The target was a putative 5-carboxymethyl-2-hydroxymuconate Delta-isomerase from Legionella.

Target sequence: MPHLTLEYSSNIIEKDKLLSFFSECHAILATSLPANLASCKSRALCSDIFYIADGDSKHAFIHLDIKVMAGRSDETLQSTAHQLMELLNIYFEESMKKFQLQISIEISELGEFFLKSTR

Starting nanobody, numbered sequentially along the chain: QVQLQESGGGLVQAGGSLRLSCAKSGRSSNILSMGWFRQAPGKEREFVAAILWSAGITNYADSVKGRFTILRDKGMNTAYLQMNSLEPEDTAVYYCAASNYVRLREEQVDFWGQGTQVTVSS

Every structure and outcome below was predicted by computation, and nothing was measured in a laboratory.

The first mutant carried Leu52→Met/Ile57→Gly in the binder's CDR2 loop, where Leu52 had rested against target Glu24 and Ile57 against target Tyr91. With these mutations, predicted binding improved, and the mutant became the parent, the best design so far and the basis for further changes. Met52 reached both Glu24 and Tyr91, while Gly57 made no lasting contact. Binder Ser54 gained a hydrogen bond to the backbone of target Ser23, although binder Arg103 lost its salt bridge to target Glu86. The flexible methionine may have taken over the packing that isoleucine gave up.

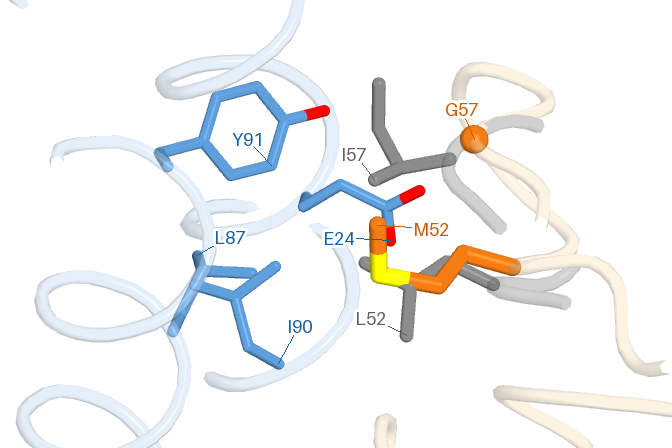
Leu52→Met/Ile57→Gly, with old side chains gray, new ones orange, and target Glu24, Leu87, Ile90 and Tyr91 blue. In every panel, a dashed line is a polar contact in that particular model; the text counts only contacts that most of the models share.

Ala55→Gly altered a CDR2 residue that lay against target Ser20 and Glu24 and hydrogen-bonded to Glu24 through its backbone. What it produced was weaker predicted binding. Gly55 formed backbone hydrogen bonds to both residues, but in this parent they apparently did not repay the lost methyl packing and added flexibility.

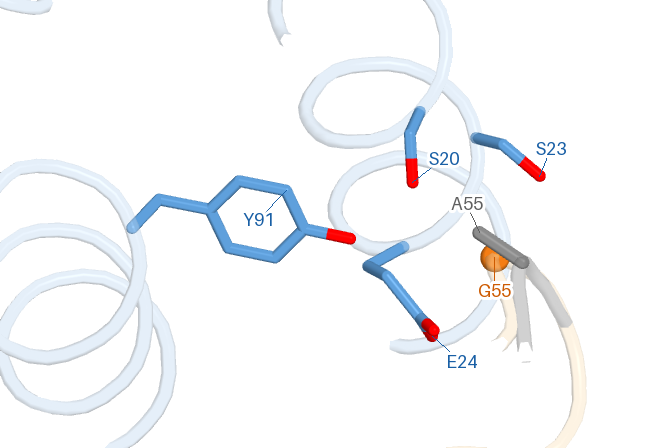
Ala55→Gly beside target Ser20, Ser23 and Glu24.

In CDR3, Tyr101→Arg/Val102→Phe replaced a tyrosine touching target Gln83 and a valine nestled against target Ile28 and Leu87. The prediction marked the pair as strongly affinity-reducing. No reliable binding arrangement emerged, so crowding by the larger phenylalanine remained only a possible cause.

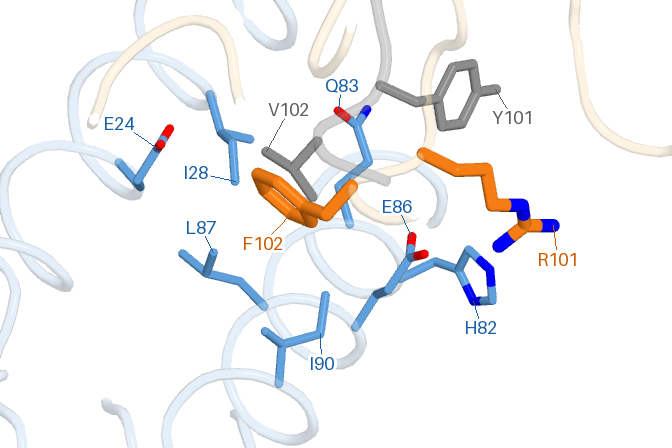
Tyr101→Arg/Val102→Phe near target Ile28, Gln83 and Leu87.

Asn30→Ala/Leu32→Tyr changed CDR1, where Asn30 had met target Thr31 and Leu32 had covered target Ala27 and Ile28. The predicted consequence was much poorer binding. The mutant could not be placed with confidence, and either mutation could have been responsible.

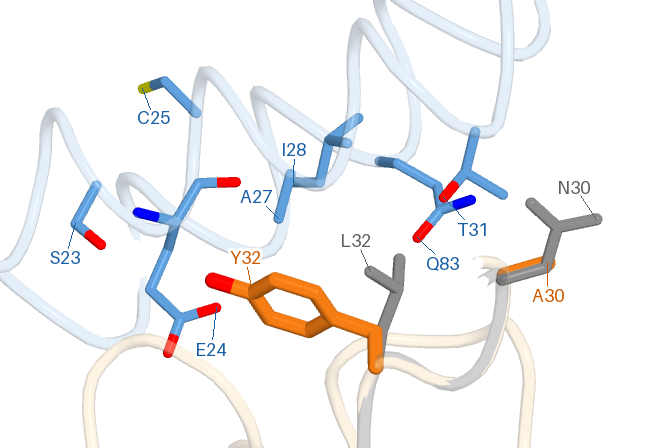
Asn30→Ala/Leu32→Tyr, overlaid on the parent's pose near target Ala27, Ile28 and Thr31.

Ser29→Thr/Leu32→Val/Ser54→Phe spanned CDR1 and CDR2. Ser29 had grazed target Thr31, Leu32 had sat on target Ala27 and Ile28, and Ser54 had hydrogen-bonded to target Ser23 while touching Glu24. For this combination, predicted binding suffered severely. There was no dependable complex to inspect, though a phenyl ring may have been too large for the serine's place.

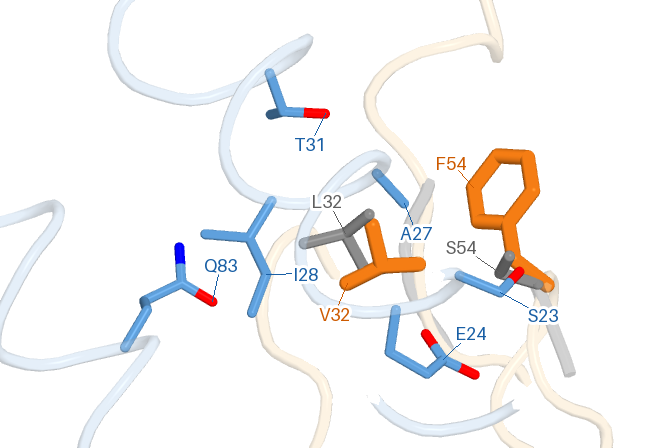
Leu32→Val/Ser54→Phe, overlaid on the parent's pose near target Ser23, Glu24, Ala27 and Ile28.

Leu32→Tyr/Tyr101→Ala/Arg105→Ser exchanged the same leucine, the tyrosine on target Gln83, and a CDR3 arginine that formed a salt bridge with target Glu86. The changes produced far weaker predicted binding. The complex was too uncertain to interpret, although serine could not have supplied the positive charge that complemented Glu86.

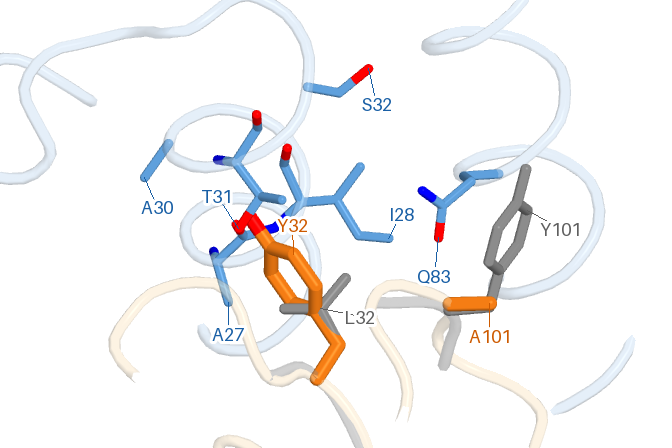
Leu32→Tyr/Tyr101→Ala, overlaid on the parent's pose near target Ala27, Ile28 and Gln83.

Ser54→Ala/Gln108→Asn replaced the serine bonded to target Ser23 and shortened a CDR3 residue that had no persistent target contact. The pair was computed to be affinity-enhancing, and both mutations passed into the parent. Ala54 still touched target Glu24 but gave up the hydrogen bonds to Ser23, and Asn108 remained unengaged. Burying a hydroxyl costs it its contact with water, so the serine's bonds may have been worth little, though neither mutation was tested alone.

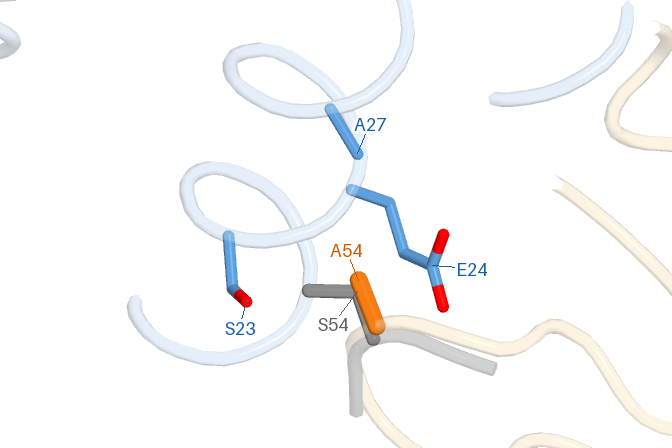
Ser54→Ala beside target Ser23, Glu24 and Ala27.

In the new parent, binder Leu32 touched target Ala27, Ile28 and Thr31, and binder Tyr101 still leaned on target Gln83. The consequence of Leu32→Ile/Tyr101→Gln was a steep fall in predicted binding. Ile32 kept Ala27 and Ile28 but lost Thr31, Gln101 stayed on Gln83, and binder Val102 even gained packing. These modest shifts did not explain so large a loss.

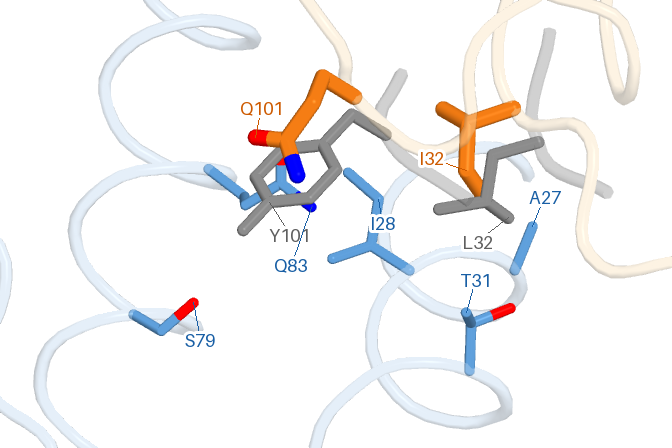
Leu32→Ile/Tyr101→Gln near target Ala27, Ile28, Thr31 and Gln83.

Met52→Leu/Ala55→Gly/Leu104→Met came next. Met52 had lain against target Glu24, Leu87 and Ile90, and Ala55 against target Ser20 and Glu24, while Leu104 in CDR3 had no regular partner. Here predicted binding improved, and all three mutations were carried forward. Leu52 retained Glu24 and Ile90, Gly55 hydrogen-bonded to Ser20 and Glu24, and Met104 stayed unengaged. New backbone hydrogen bonds also joined binder Ala54 and Gly56 to Glu24, and binder Gly57 to target Tyr91. Ala55→Gly had been unfavorable alone, but in this setting it may have helped the loop settle around the glutamate.

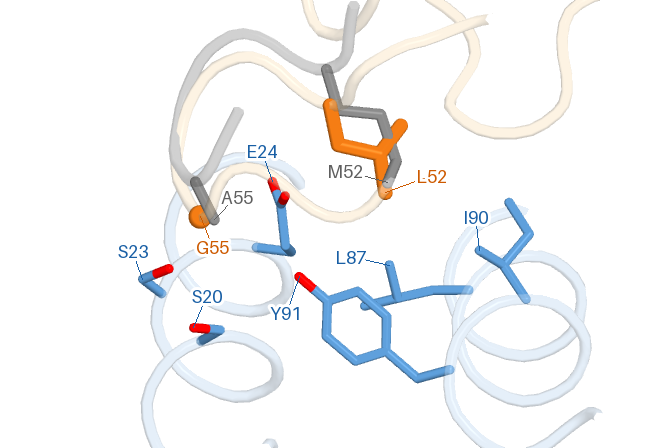
Met52→Leu/Ala55→Gly near target Ser20, Glu24, Ile90 and Tyr91.

Asn30→Asp/Leu32→Tyr changed the asparagine that brushed target Thr31 and the leucine over target Ala27 and Ile28. What resulted was weaker modelled binding. Asp30 remained peripheral, whereas Tyr32 left Ala27, lay against target Ile28 and Gln83, and hydrogen-bonded to Thr31. A compact aliphatic group probably suited this nonpolar patch better, though the new charge could also have contributed.

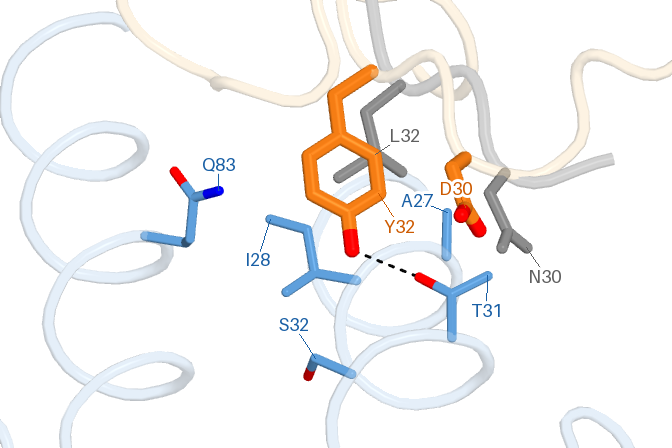
Asn30→Asp/Leu32→Tyr near target Ala27, Ile28, Thr31 and Gln83.

Ala54→Leu/Tyr101→Glu enlarged the alanine held against target Glu24 and put an acid in place of the ring on target Gln83. The prediction classed this mutant as sharply affinity-reducing. Leu54 moved to target Ala27 and Thr31, binder Leu32 lost its hold on Ala27 and Ile28, and Glu101 hydrogen-bonded to target His82 and Gln83. The bulkier residue at 54 seemed to have displaced CDR1 from its patch.

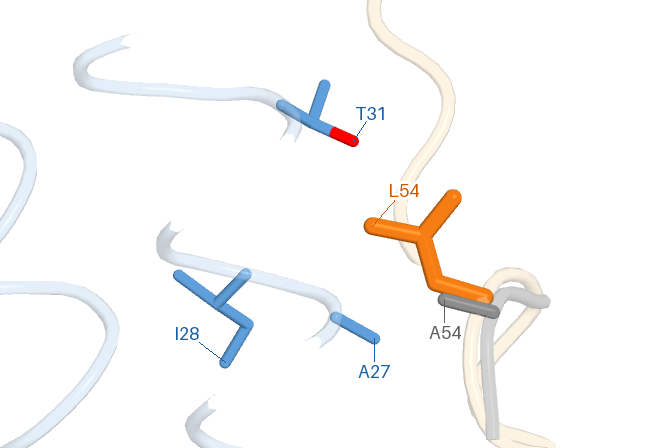
Ala54→Leu near target Ala27, Ile28 and Thr31, with the parent overlaid on the mutant's pose.

Leu52→Thr/Arg105→Tyr replaced the leucine touching target Glu24 and Ile90 and the arginine paired with target Glu86. As a consequence, binding was predicted to worsen. Thr52 hydrogen-bonded to target Glu24 and Tyr91 but lost Ile90, and Tyr105 offered Glu86 a hydrogen bond in place of the salt bridge. Binder Gly55, Gly56 and Asn100 also lost backbone bonds. The new polar contacts apparently could not replace the packing and charge pairing.

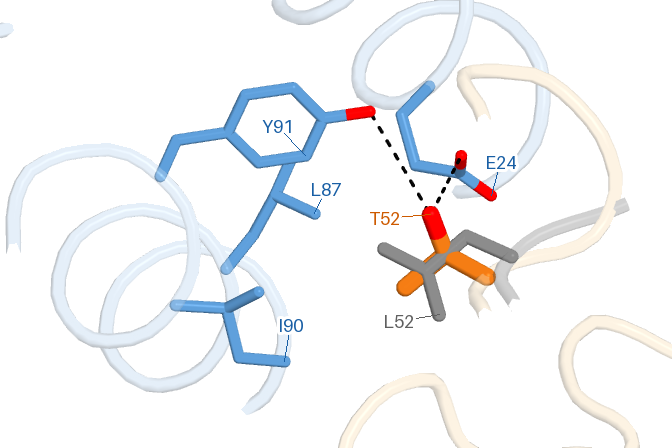
Leu52→Thr among target Glu24, Leu87, Ile90 and Tyr91.

Gly55→Asn/Gly56→Lys added side chains to glycines whose backbones had bonded to target Glu24 and, for Gly55, Ser20. On this change, predicted binding suffered heavily. No trustworthy complex was obtained. Glycine permits backbone angles that other residues resist, and the loop may have needed that freedom.

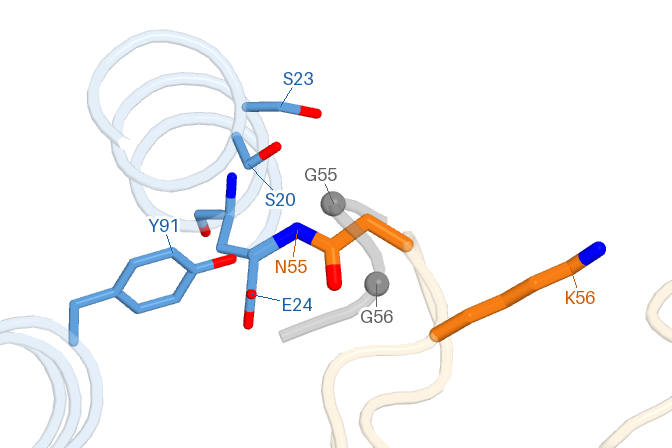
Gly55→Asn/Gly56→Lys near target Ser20, Glu24 and Tyr91.

Asn30→His/Leu52→Ser/Tyr101→Asn involved all three loops, at residues that had respectively skimmed target Thr31, met Glu24 and Ile90, and rested on Gln83. It yielded far weaker predicted binding. The binder's placement was uncertain, but shrinking two large side chains plausibly removed useful packing surface.

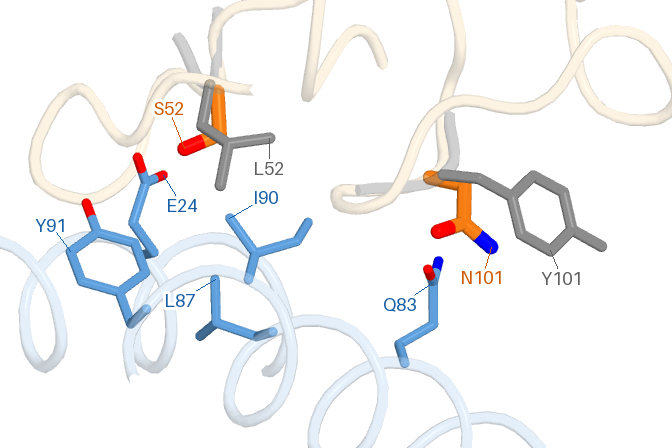
Leu52→Ser/Tyr101→Asn, overlaid on the parent's pose near target Glu24, Gln83 and Ile90.

Leu32→Ile, made alone, reshaped the side chain over target Ala27 and Ile28. It was predicted to be affinity-enhancing and entered the parent. Ile32 touched the same residues, and binder Gly55 lost its bond to target Ser20, so the contacts offered no clear explanation. The result suggested that the earlier loss with Leu32→Ile/Tyr101→Gln owed more to the glutamine, although the parents differed.

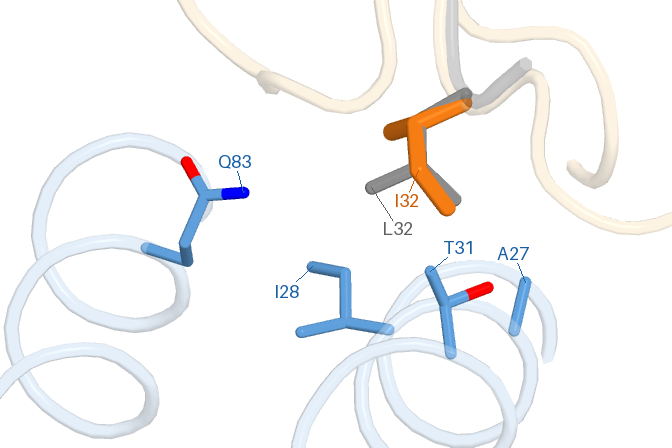
Leu32→Ile beside target Ala27, Ile28 and Thr31.

Thr58→Asn/Tyr101→Thr changed a CDR2 residue in glancing contact with target Ile90 and the tyrosine on target Gln83. The computed consequence was poorer binding. Both new residues kept those partners, but binder Gly57 lost a backbone bond to target Glu24. Threonine may also have covered Gln83 less well than a broad aromatic ring.

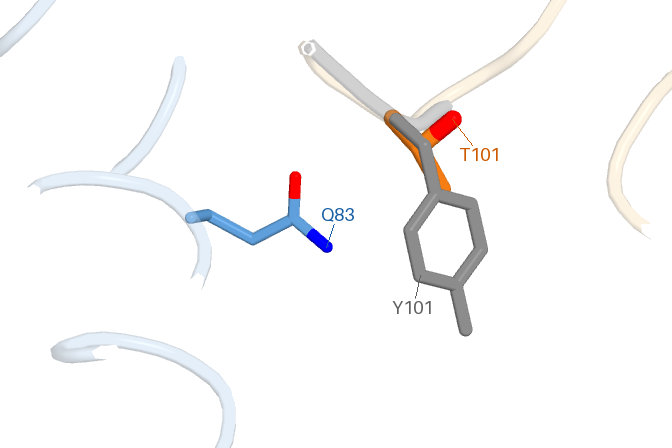
Tyr101→Thr beside target Gln83.

Ile32→Ala/Gly56→Phe/Tyr101→Glu altered the isoleucine on target Ala27 and Ile28, a glycine bonded to target Glu24, and the tyrosine on target Gln83. With this set, predicted binding suffered greatly. No credible arrangement was found, leaving lost packing and a distorted CDR2 as possible causes.

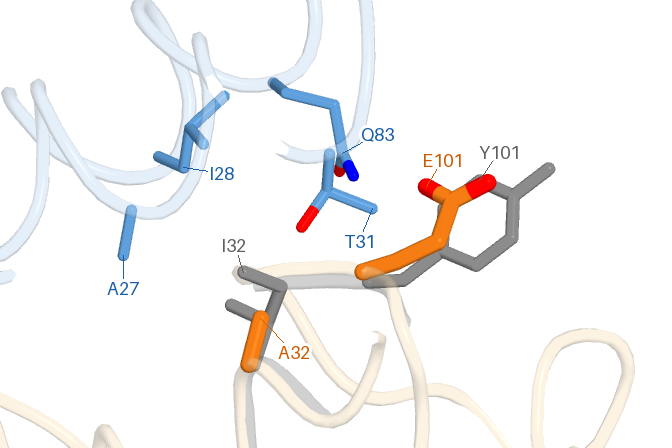
Ile32→Ala/Tyr101→Glu, overlaid on the parent's pose near target Ala27, Ile28 and Gln83.

The best design overall was therefore the parent established by Leu32→Ile. It differed from the start by Leu32→Ile/Ser54→Ala/Ala55→Gly/Ile57→Gly/Leu104→Met/Gln108→Asn, position 52 having returned to leucine. Its predicted binding was far better than the starting nanobody's, and its interface was modelled with moderate confidence.

Final sequence: QVQLQESGGGLVQAGGSLRLSCAKSGRSSNIISMGWFRQAPGKEREFVAAILWAGGGTNYADSVKGRFTILRDKGMNTAYLQMNSLEPEDTAVYYCAASNYVRMREENVDFWGQGTQVTVSS

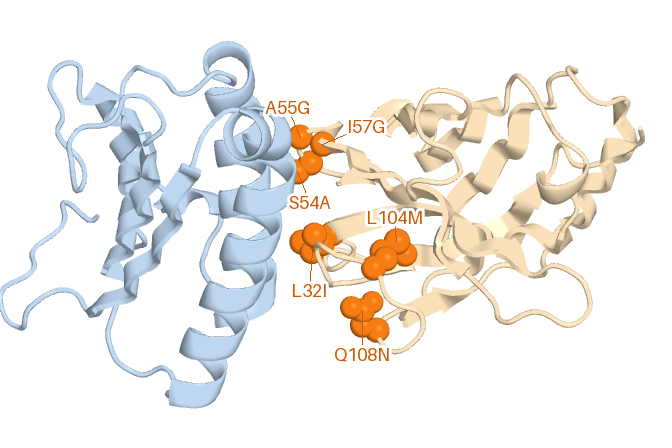
The final complex, with the target pale blue, the binder pale orange, and side chains that differ from the start as orange spheres.

On this helical surface, the predictions favored a compact aliphatic side chain at binder position 32, best of all isoleucine, over target Ala27 and Ile28. In CDR2 they favored leucine or methionine at 52 and a small Ala-Gly-Gly-Gly stretch at 54 to 57, whose backbone hydrogen-bonded to target Glu24 and Tyr91. In CDR3 they favored keeping Tyr101 on target Gln83, Val102 against target Ile28 and Leu87, and positive Arg103 and Arg105 beside target Glu86. Framework Lys65 also paired with target Glu93, close to the like charge of target Lys97, but was never varied.

The predictions disfavored mutants with tyrosine at binder position 32, small polar residues at 52, larger side chains at 54 to 56, or any of the tested replacements for Tyr101, Val102 and Arg105. Those changes all came in combinations, so their individual costs remained uncertain. Overall, nonpolar packing and a close approach by the CDR2 backbone appeared to count for more than added side-chain hydrogen bonds.